# Substitutions in a minibinder against the ATP synthase epsilon chain

The target was the epsilon chain of ATP synthase, part of the enzyme's central stalk, from the Bacteroidota/Chlorobiota group.

Target sequence, possibly a single domain of the protein: MLDLEIVTPQRPLFQGKIASVTVPGELAPFQILFNHAPIVSTLTPGVVAAKDENGNSLFFAVGTGFVMVQENKVWVCVDKAFSRNDVDKTQTEQLLAELKSKLLHSKSEKEKAEIATRIAELKAQIEICEK

Starting binder, 84 residues long: RKLSAKGEKLLEDLIPAAFIIIKSHDPDADIDIDIDVDDDGNFKITMEGKNTKVFIELKDGQLTIEIERNGEKQTFVQPIPEEQ

Backbone model:
Amino acid sequence: MLDLEIVTPQRPLFQGKIASVTVPGELAPFQILFNHAPIVSTLTPGVVAAKDENGNSLFFAVGTGFVMVQENKVWVCVDKAFSRNDVDKTQTEQLLAELKSKLLHSKSEKEKAEIATRIAELKAQIEICEK
Amino acid sequence: RKLSAKGEKLLEDLIPAAFIIIKSHDPDADIDIDIDVDDDGNFKITMEGKNTKVFIELKDGQLTIEIERNGEKQTFVQPIPEEQ
Repeated sequence: MLDLEIVTPQRPLFQGKIASVTVPGELAPFQILFNHAPIVSTLTPGVVAAKDENGNSLFFAVGTGFVMVQENKVWVCVDKAFSRNDVDKTQTEQLLAELKSKLLHSKSEKEKAEIATRIAELKAQIEICEK
Repeated sequence: RKLSAKGEKLLEDLIPAAFIIIKSHDPDADIDIDIDVDDDGNFKITMEGKNTKVFIELKDGQLTIEIERNGEKQTFVQPIPEEQ
């Protein structure tokens, strides 16, 4: 079993033993299994999907951060993280629509990149509600 | 100031990661931060909260991350290959 921790500056979101976890790597999602080689990798906003020892699925929406893996310990260190119960889907969809509109009117490349990151975060939050 | 592009990205990304680790377990802590970058492209990050300490070092192409929490240490070591 892997020992997974998902942490944010506000609180630890999850700590427990799991069979596998898939994380939103900067280049592509990748899966971590028992005895995975050591790695430190950046994460992009997306979904962390874990399977517990019984095959039940756990889903978390995360912002930007890092995954660190060694000796079957997995740290997911992100600036924000949400479980399904933390997300108001309707409110999140409303905010997503507002940000898409703001992106269309943005004139700064820096502002566009910031809004795009937030859009990706909200999409992940909506996605875990649909699981 | 002589970090490679990869070293700069690591430094910029790992500072928030260390902060996240400490604040998640020591939410009320004042965090003492010390960052040292040398002329050879190495860096050290030391962050210390109340009950959690994080040490990160890039030295001679080896990344070391050490997390001490409630007296228990966990160490991550990964070679960082240079660009080809």

The site lay mostly on the target's strands. It offered a largely nonpolar surface that included V7, I39, V40, F66, M68, W75, C77 and the loop residue P9, along with the polar E5, Q70 and K73. The binder met it with helix 1 and strands 4 and 5.

All structures and binding changes described here were computed predictions, not measurements. Each mutant was made from, and compared with, the best design so far, called the incumbent. Substitutions always refer to the binder.

## K9->R/L63->I/F76->L

K9->R/L63->I/F76->L was modelled, and the verdict was a predicted loss. In the starting design, L63 on strand 4 rested on target V40, F76 on strand 5 lay against target M68, V69, Q70 and W75, and helix residue K9 only grazed target E26. The mutant could not be placed reliably. Losing the broad aromatic ring was a plausible cause, but was not tested alone.

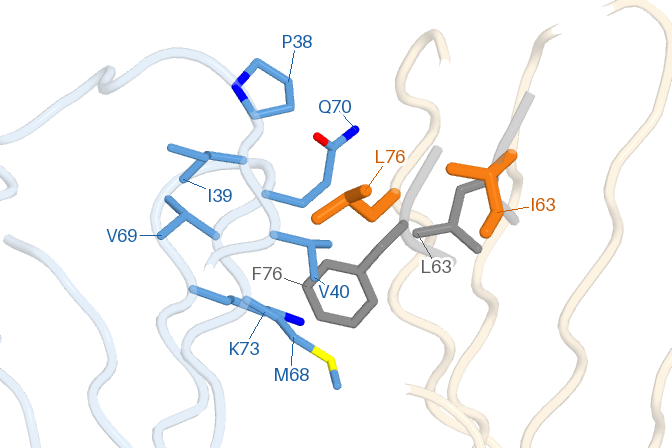
F76->L and L63->I near target V40, M68, V69 and Q70, with old side chains gray, new ones orange and target residues blue. In every panel, a dashed line is a polar contact in that particular model; the text counts only contacts that most of the models share.

## L14->M/R69->P

With L14->M/R69->P, the binder was predicted to bind about as strongly, so the incumbent stayed. Methionine kept leucine's contact from the helix to target F66. On strand 4, proline still touched target W75, but gave up arginine's salt bridge to target E5, and binder S24 lost its hydrogen bonds to the target backbone. Removing a positive charge near target K73 may have offset these losses.

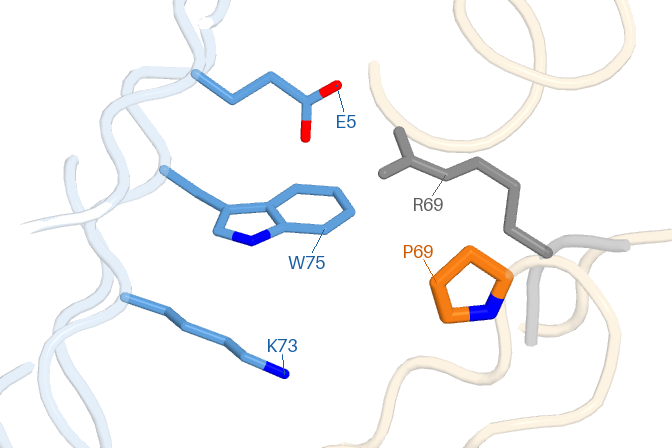
R69->P beside target E5, K73 and W75.

## L63->R

If L63->R were made, binding would be compromised, according to the prediction. Leucine had covered target V40, and with arginine no dependable complex emerged. Since this substitution came alone, it suggested that a long, charged side chain was a poor partner for that nonpolar patch.

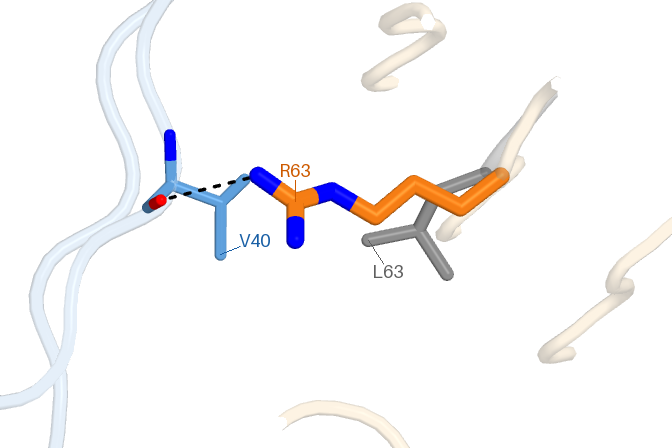
L63->R beside target V40.

## I21->L/K23->I/R69->E

The computed verdict on I21->L/K23->I/R69->E was a loss. On the helix, I21 had touched target W75 and C77, and K23 had touched target P9. The new arrangement was uncertain. Glutamate at 69 could have turned the attraction to target E5 into repulsion, which proline would not do, although either helix substitution might also have mattered.

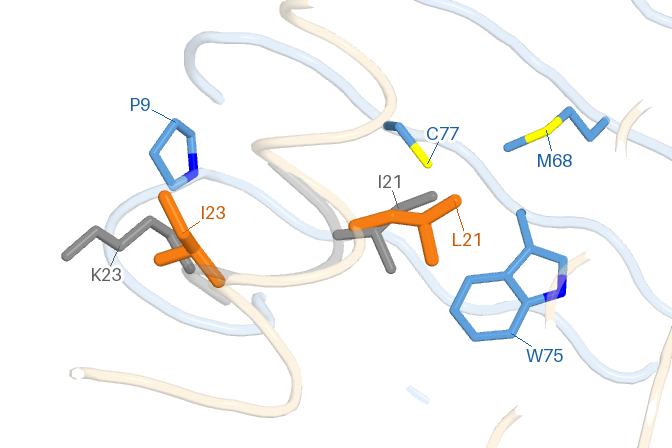
I21->L and K23->I with target P9, M68, W75 and C77.

## I20->M/I67->E/Q78->M

A binder carrying I20->M/I67->E/Q78->M was expected to bind less strongly. I20 had nestled among target V7, T8, P9, C77 and V78, I67 had leaned on target W75, and Q78 had met target I39 and V40. No trustworthy new contacts were available. Disturbing the helix's fit and putting a charge against tryptophan were both possible explanations.

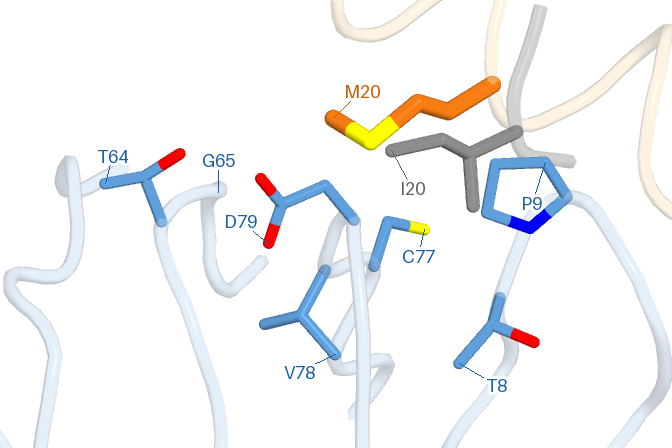
I20->M among target T8, P9, C77 and V78.

## S24->R

Modelling indicated that S24->R would probably compromise binding. This small helix residue had sat against target V7 and hydrogen-bonded to the backbone of target T8 and R11. Arginine left the binder's placement unresolved, perhaps because it was too bulky for a position so close to the target's main chain.

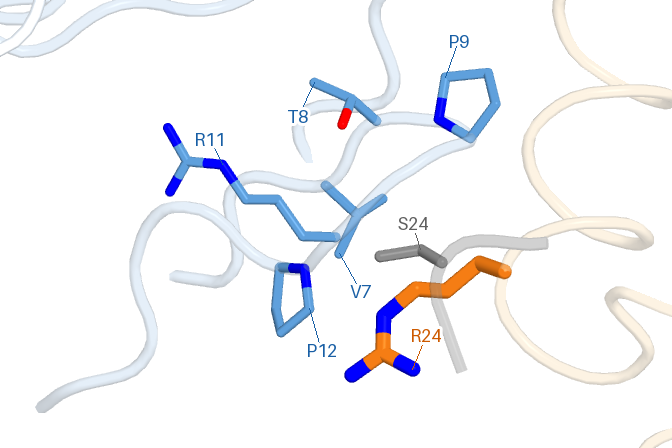
S24->R near target V7, T8, P9 and R11.

## K9->E

K9->E was evaluated, and the predicted verdict was neutral. Lysine had only brushed target E26, and glutamate made no lasting target contact, which probably explained why reversing the charge mattered so little. Binder H25 gained a hydrogen bond to target E5, but the starting design remained the incumbent.

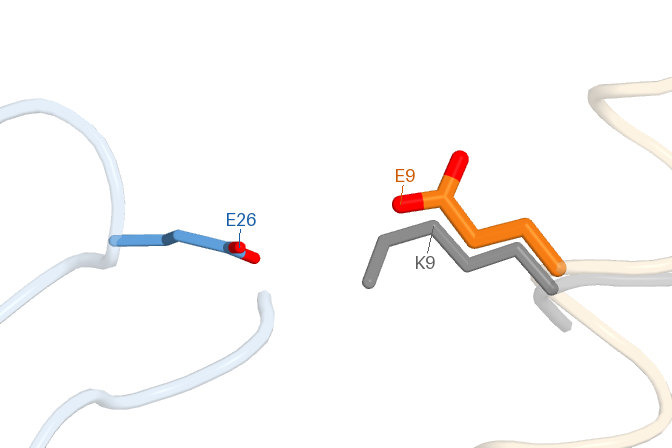
K9->E with target E26.

## T75->I/F76->H

With T75->I/F76->H, the binder was predicted to hold the target less strongly. On strand 5, T75 had scarcely reached target Q70, whereas F76 had lain against target M68, V69, Q70 and W75. The mutant had no well-defined bound position. A smaller, more polar ring may have suited that surface poorly, though the neighbouring substitution could not be excluded.

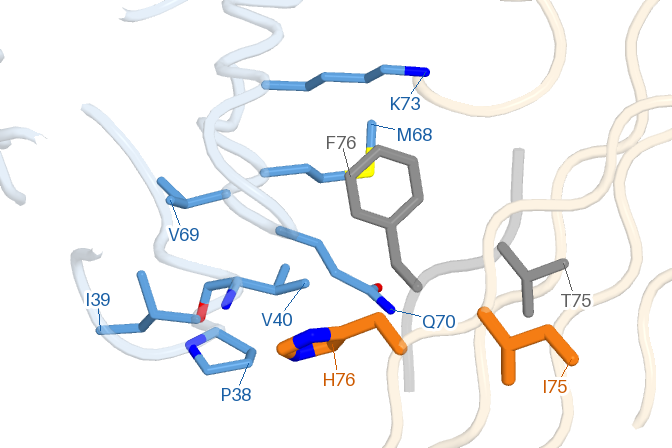
F76->H and T75->I near target M68, V69, Q70 and K73.

## L63->E/I65->N

Had L63->E/I65->N been adopted, predicted binding would have suffered. Both strand 4 residues had covered target V40, with I65 also reaching target M68. The new geometry was too uncertain to read. Polar groups are costly to bury without partners, and the result agreed with L63->R in suggesting a preference for nonpolar side chains here.

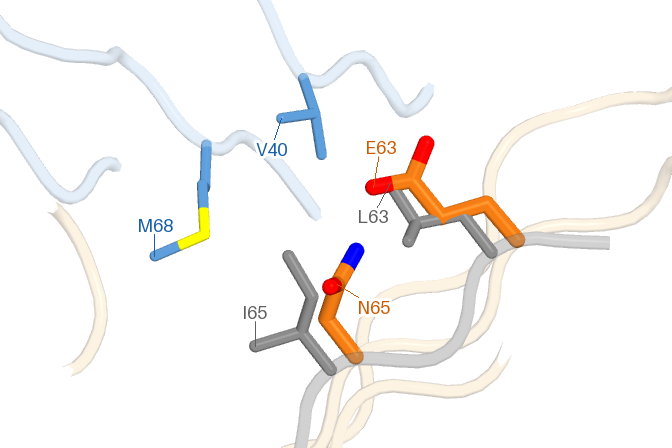
I65->N and L63->E beside target V40 and M68.

## K23->N/I67->F/F76->K

For K23->N/I67->F/F76->K, the modelled verdict was a loss. K23 had touched target P9, while I67 and F76 both met target W75, and the mutant gave no convincing complex. Leucine, histidine and now lysine at 76 had each accompanied a loss. That pointed toward a need for phenylalanine, although other substitutions were present every time.

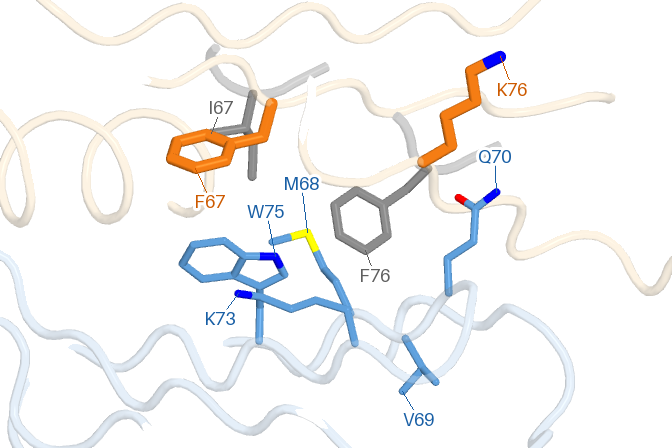
F76->K and I67->F near target M68, V69, Q70 and W75.

## A17->L

With A17->L, the binder was predicted to bind more strongly, and this mutant became the incumbent. From the helix, alanine had reached only target F66, whereas leucine also reached target M68 and C77. The larger side chain probably filled spare room over this hydrophobic surface. Elsewhere, binder H25 gained a hydrogen bond to target E5, S24 lost its bond to target R11, and Q74 lost packing against target K73.

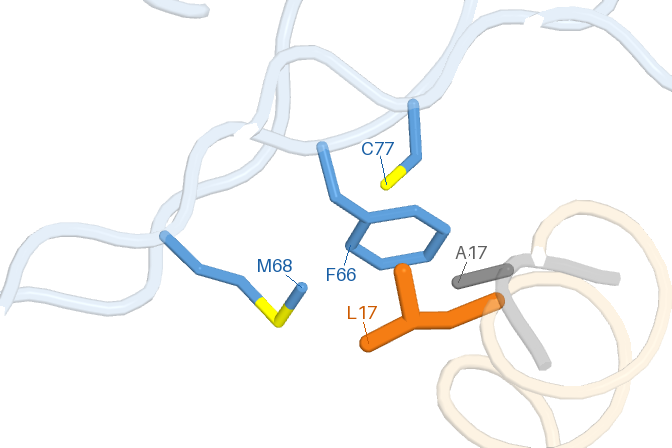
A17->L with target F66, M68 and C77.

## A5->P/Q78->A

The prediction for A5->P/Q78->A was that binding would improve, and both substitutions were carried forward. Helix position 5 had no stable target contact before or after. On strand 5, glutamine had touched target I39 and V40 and hydrogen-bonded to the latter's backbone. Alanine instead lay against target P38 and I39, while binder L63 regained its packing on target V40. A smaller residue may have let this edge settle, but proline could have contributed indirectly.

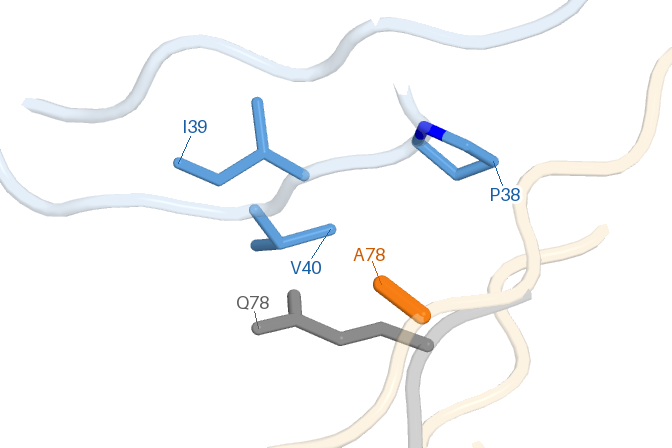
Q78->A beside target P38, I39 and V40.

## K23->R/K44->T

K23->R/K44->T drew a neutral verdict in the prediction and was not kept. Arginine lay against target P9 as lysine had, and position 44 on strand 2 made no steady contact in either form. Binder S24 lost its packing on target V7 without evident cost.

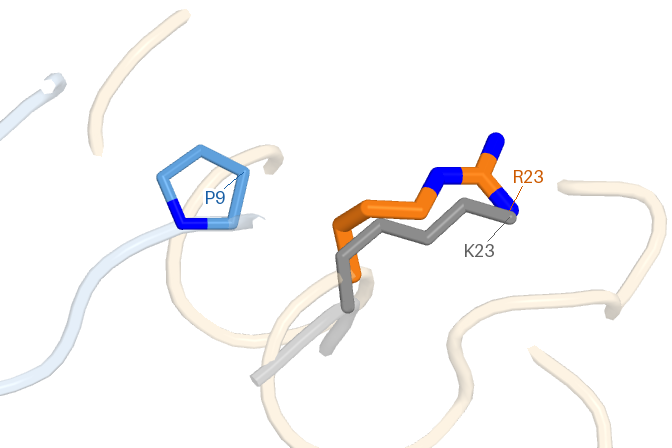
K23->R beside target P9.

## Q74->R/T75->I

After Q74->R/T75->I, the binder was expected to bind far less strongly. Like glutamine in the incumbent, arginine touched target K73 and W75, but it brought a positive charge close to that lysine. Position 75 still only skimmed target Q70. On the helix, I21 lost contact with target C77, H25 with target W75, and S24 lost its hydrogen bond to target T8. Repulsion may have shifted the binder, but T75->I, also present in an earlier loss, could have shared the blame.

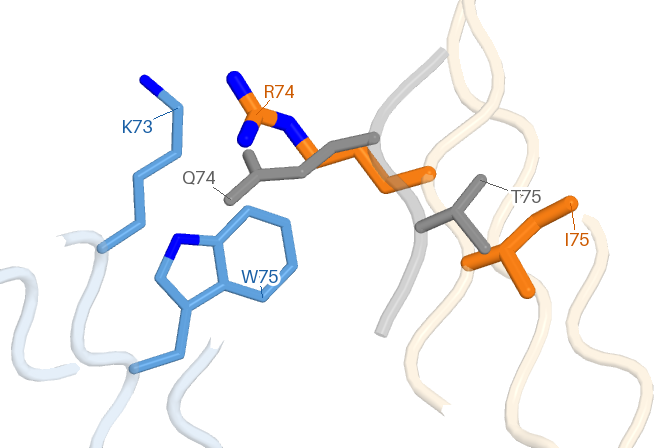
Q74->R and T75->I near target K73 and W75.

## K23->R

Made alone, K23->R would probably leave binding untouched, the modelling indicated, so the incumbent stood. Contact with target P9 persisted, and binder S24 again slipped off target V7. Lysine and arginine both have hydrocarbon stems, which seemed to serve equally well against proline in this background.

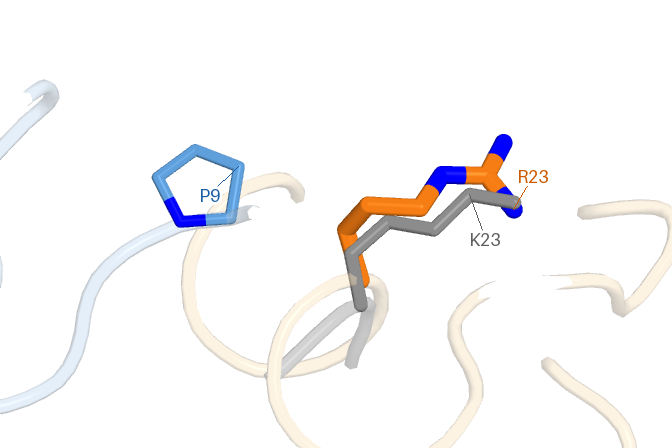
K23->R with target P9.

## N70->D/Q74->F/V77->E

N70->D/Q74->F/V77->E was modelled, and the verdict was a predicted gain, making it the incumbent. Phenylalanine kept the contacts with target K73 and W75, and an aromatic ring may have suited the lysine stem and tryptophan better than glutamine did. Position 77 retained its backbone hydrogen bond to target Q70, and binder loop position 70 still had no steady contact. Binder A78 gained packing on target V40, while H25 left target W75. No substitution could be credited separately.

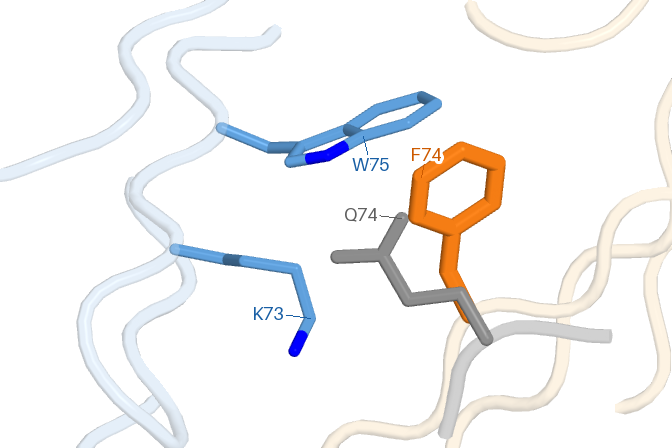
Q74->F beside target K73 and W75.

## K23->R

When this incumbent received K23->R, it was predicted to bind less strongly, and lysine was retained. Both side chains touched target P9, so the contacts did not explain the loss. A substitution that had been neutral in one background did not stay neutral in another.

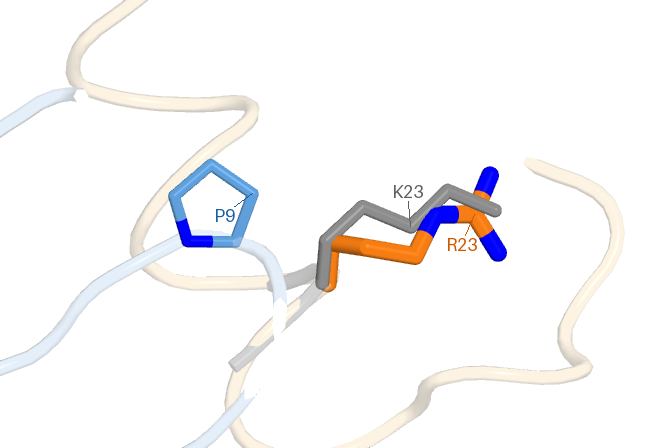
K23->R next to target P9.

## K44->T

If K44->T were made alone, binding would be expected to stay about the same. Neither lysine nor threonine at this strand 2 position engaged the target steadily, which likely accounted for the indifference. The substitution was not kept.

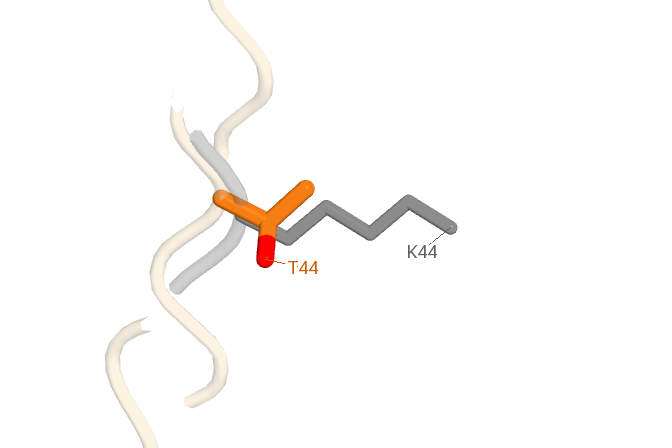
K44->T, with no target residue near enough to be drawn.

## E77->Q

The computed verdict on E77->Q was neutral, and glutamate stayed. The hydrogen bond from strand 5 to target Q70 survived, as suited a bond made through the backbone. The negative charge at 77 therefore appeared unnecessary for the earlier gain.

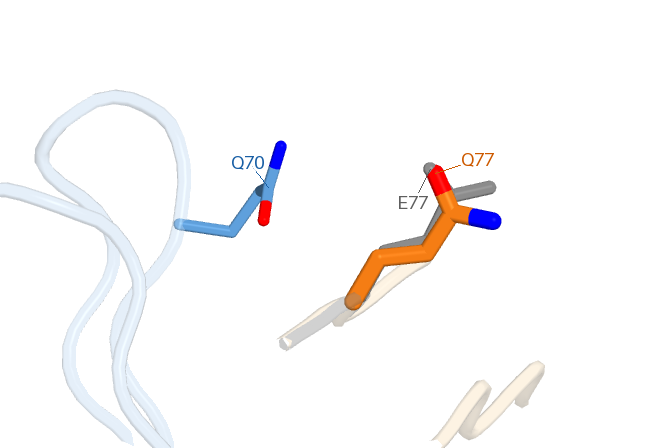
E77->Q beside target Q70.

## The overall best design

The best design carried A5->P/A17->L/N70->D/Q74->F/V77->E/Q78->A. Its predicted binding was far better than that of the starting design, and its interface was modelled with confidence.

Final sequence: RKLSPKGEKLLEDLIPLAFIIIKSHDPDADIDIDIDVDDDGNFKITMEGKNTKVFIELKDGQLTIEIERDGEKFTFEAPIPEEQ

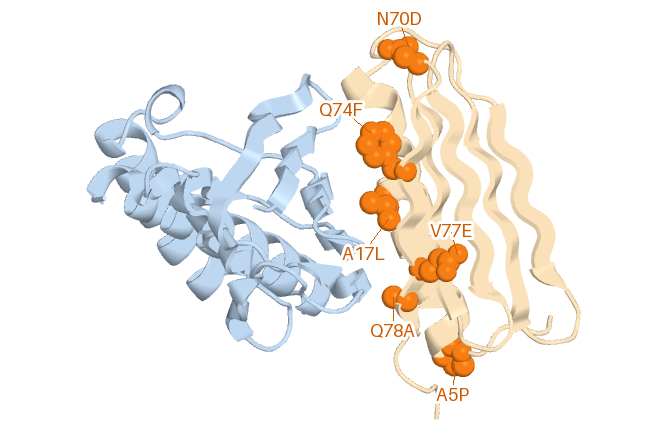
The whole final complex, with the target pale blue, the binder pale orange and side chains that differ from the start as orange spheres.

## What this target wanted from a binder

The predictions favored a hydrophobic helix face, with L14 and L17 on target F66, I20 among target V7, P9 and V78, and I21 on target W75 and C77. Leucine in place of alanine at 17 was the only gain traced to a single substitution. Position 24, close to the target backbone, did better with serine than arginine, and lysine was the safer choice at 23.

On the binder's strands, the predictions favored nonpolar L63 and I65 over target V40, I67 against target W75, aromatic F74 and F76 around that same tryptophan, and a small residue at 78. Most of these preferences were inferred from combined substitutions. Position 77 bonded through its backbone and accepted glutamate or glutamine, while the salt bridge from R69 to target E5 was retained but had seemed dispensable in one mutant.

The changes to avoid, as far as the predictions showed, were charged or polar groups on the nonpolar patches, a bulky residue at 24, loss of phenylalanine at 76, and possibly new like charges beside target E5 or K73.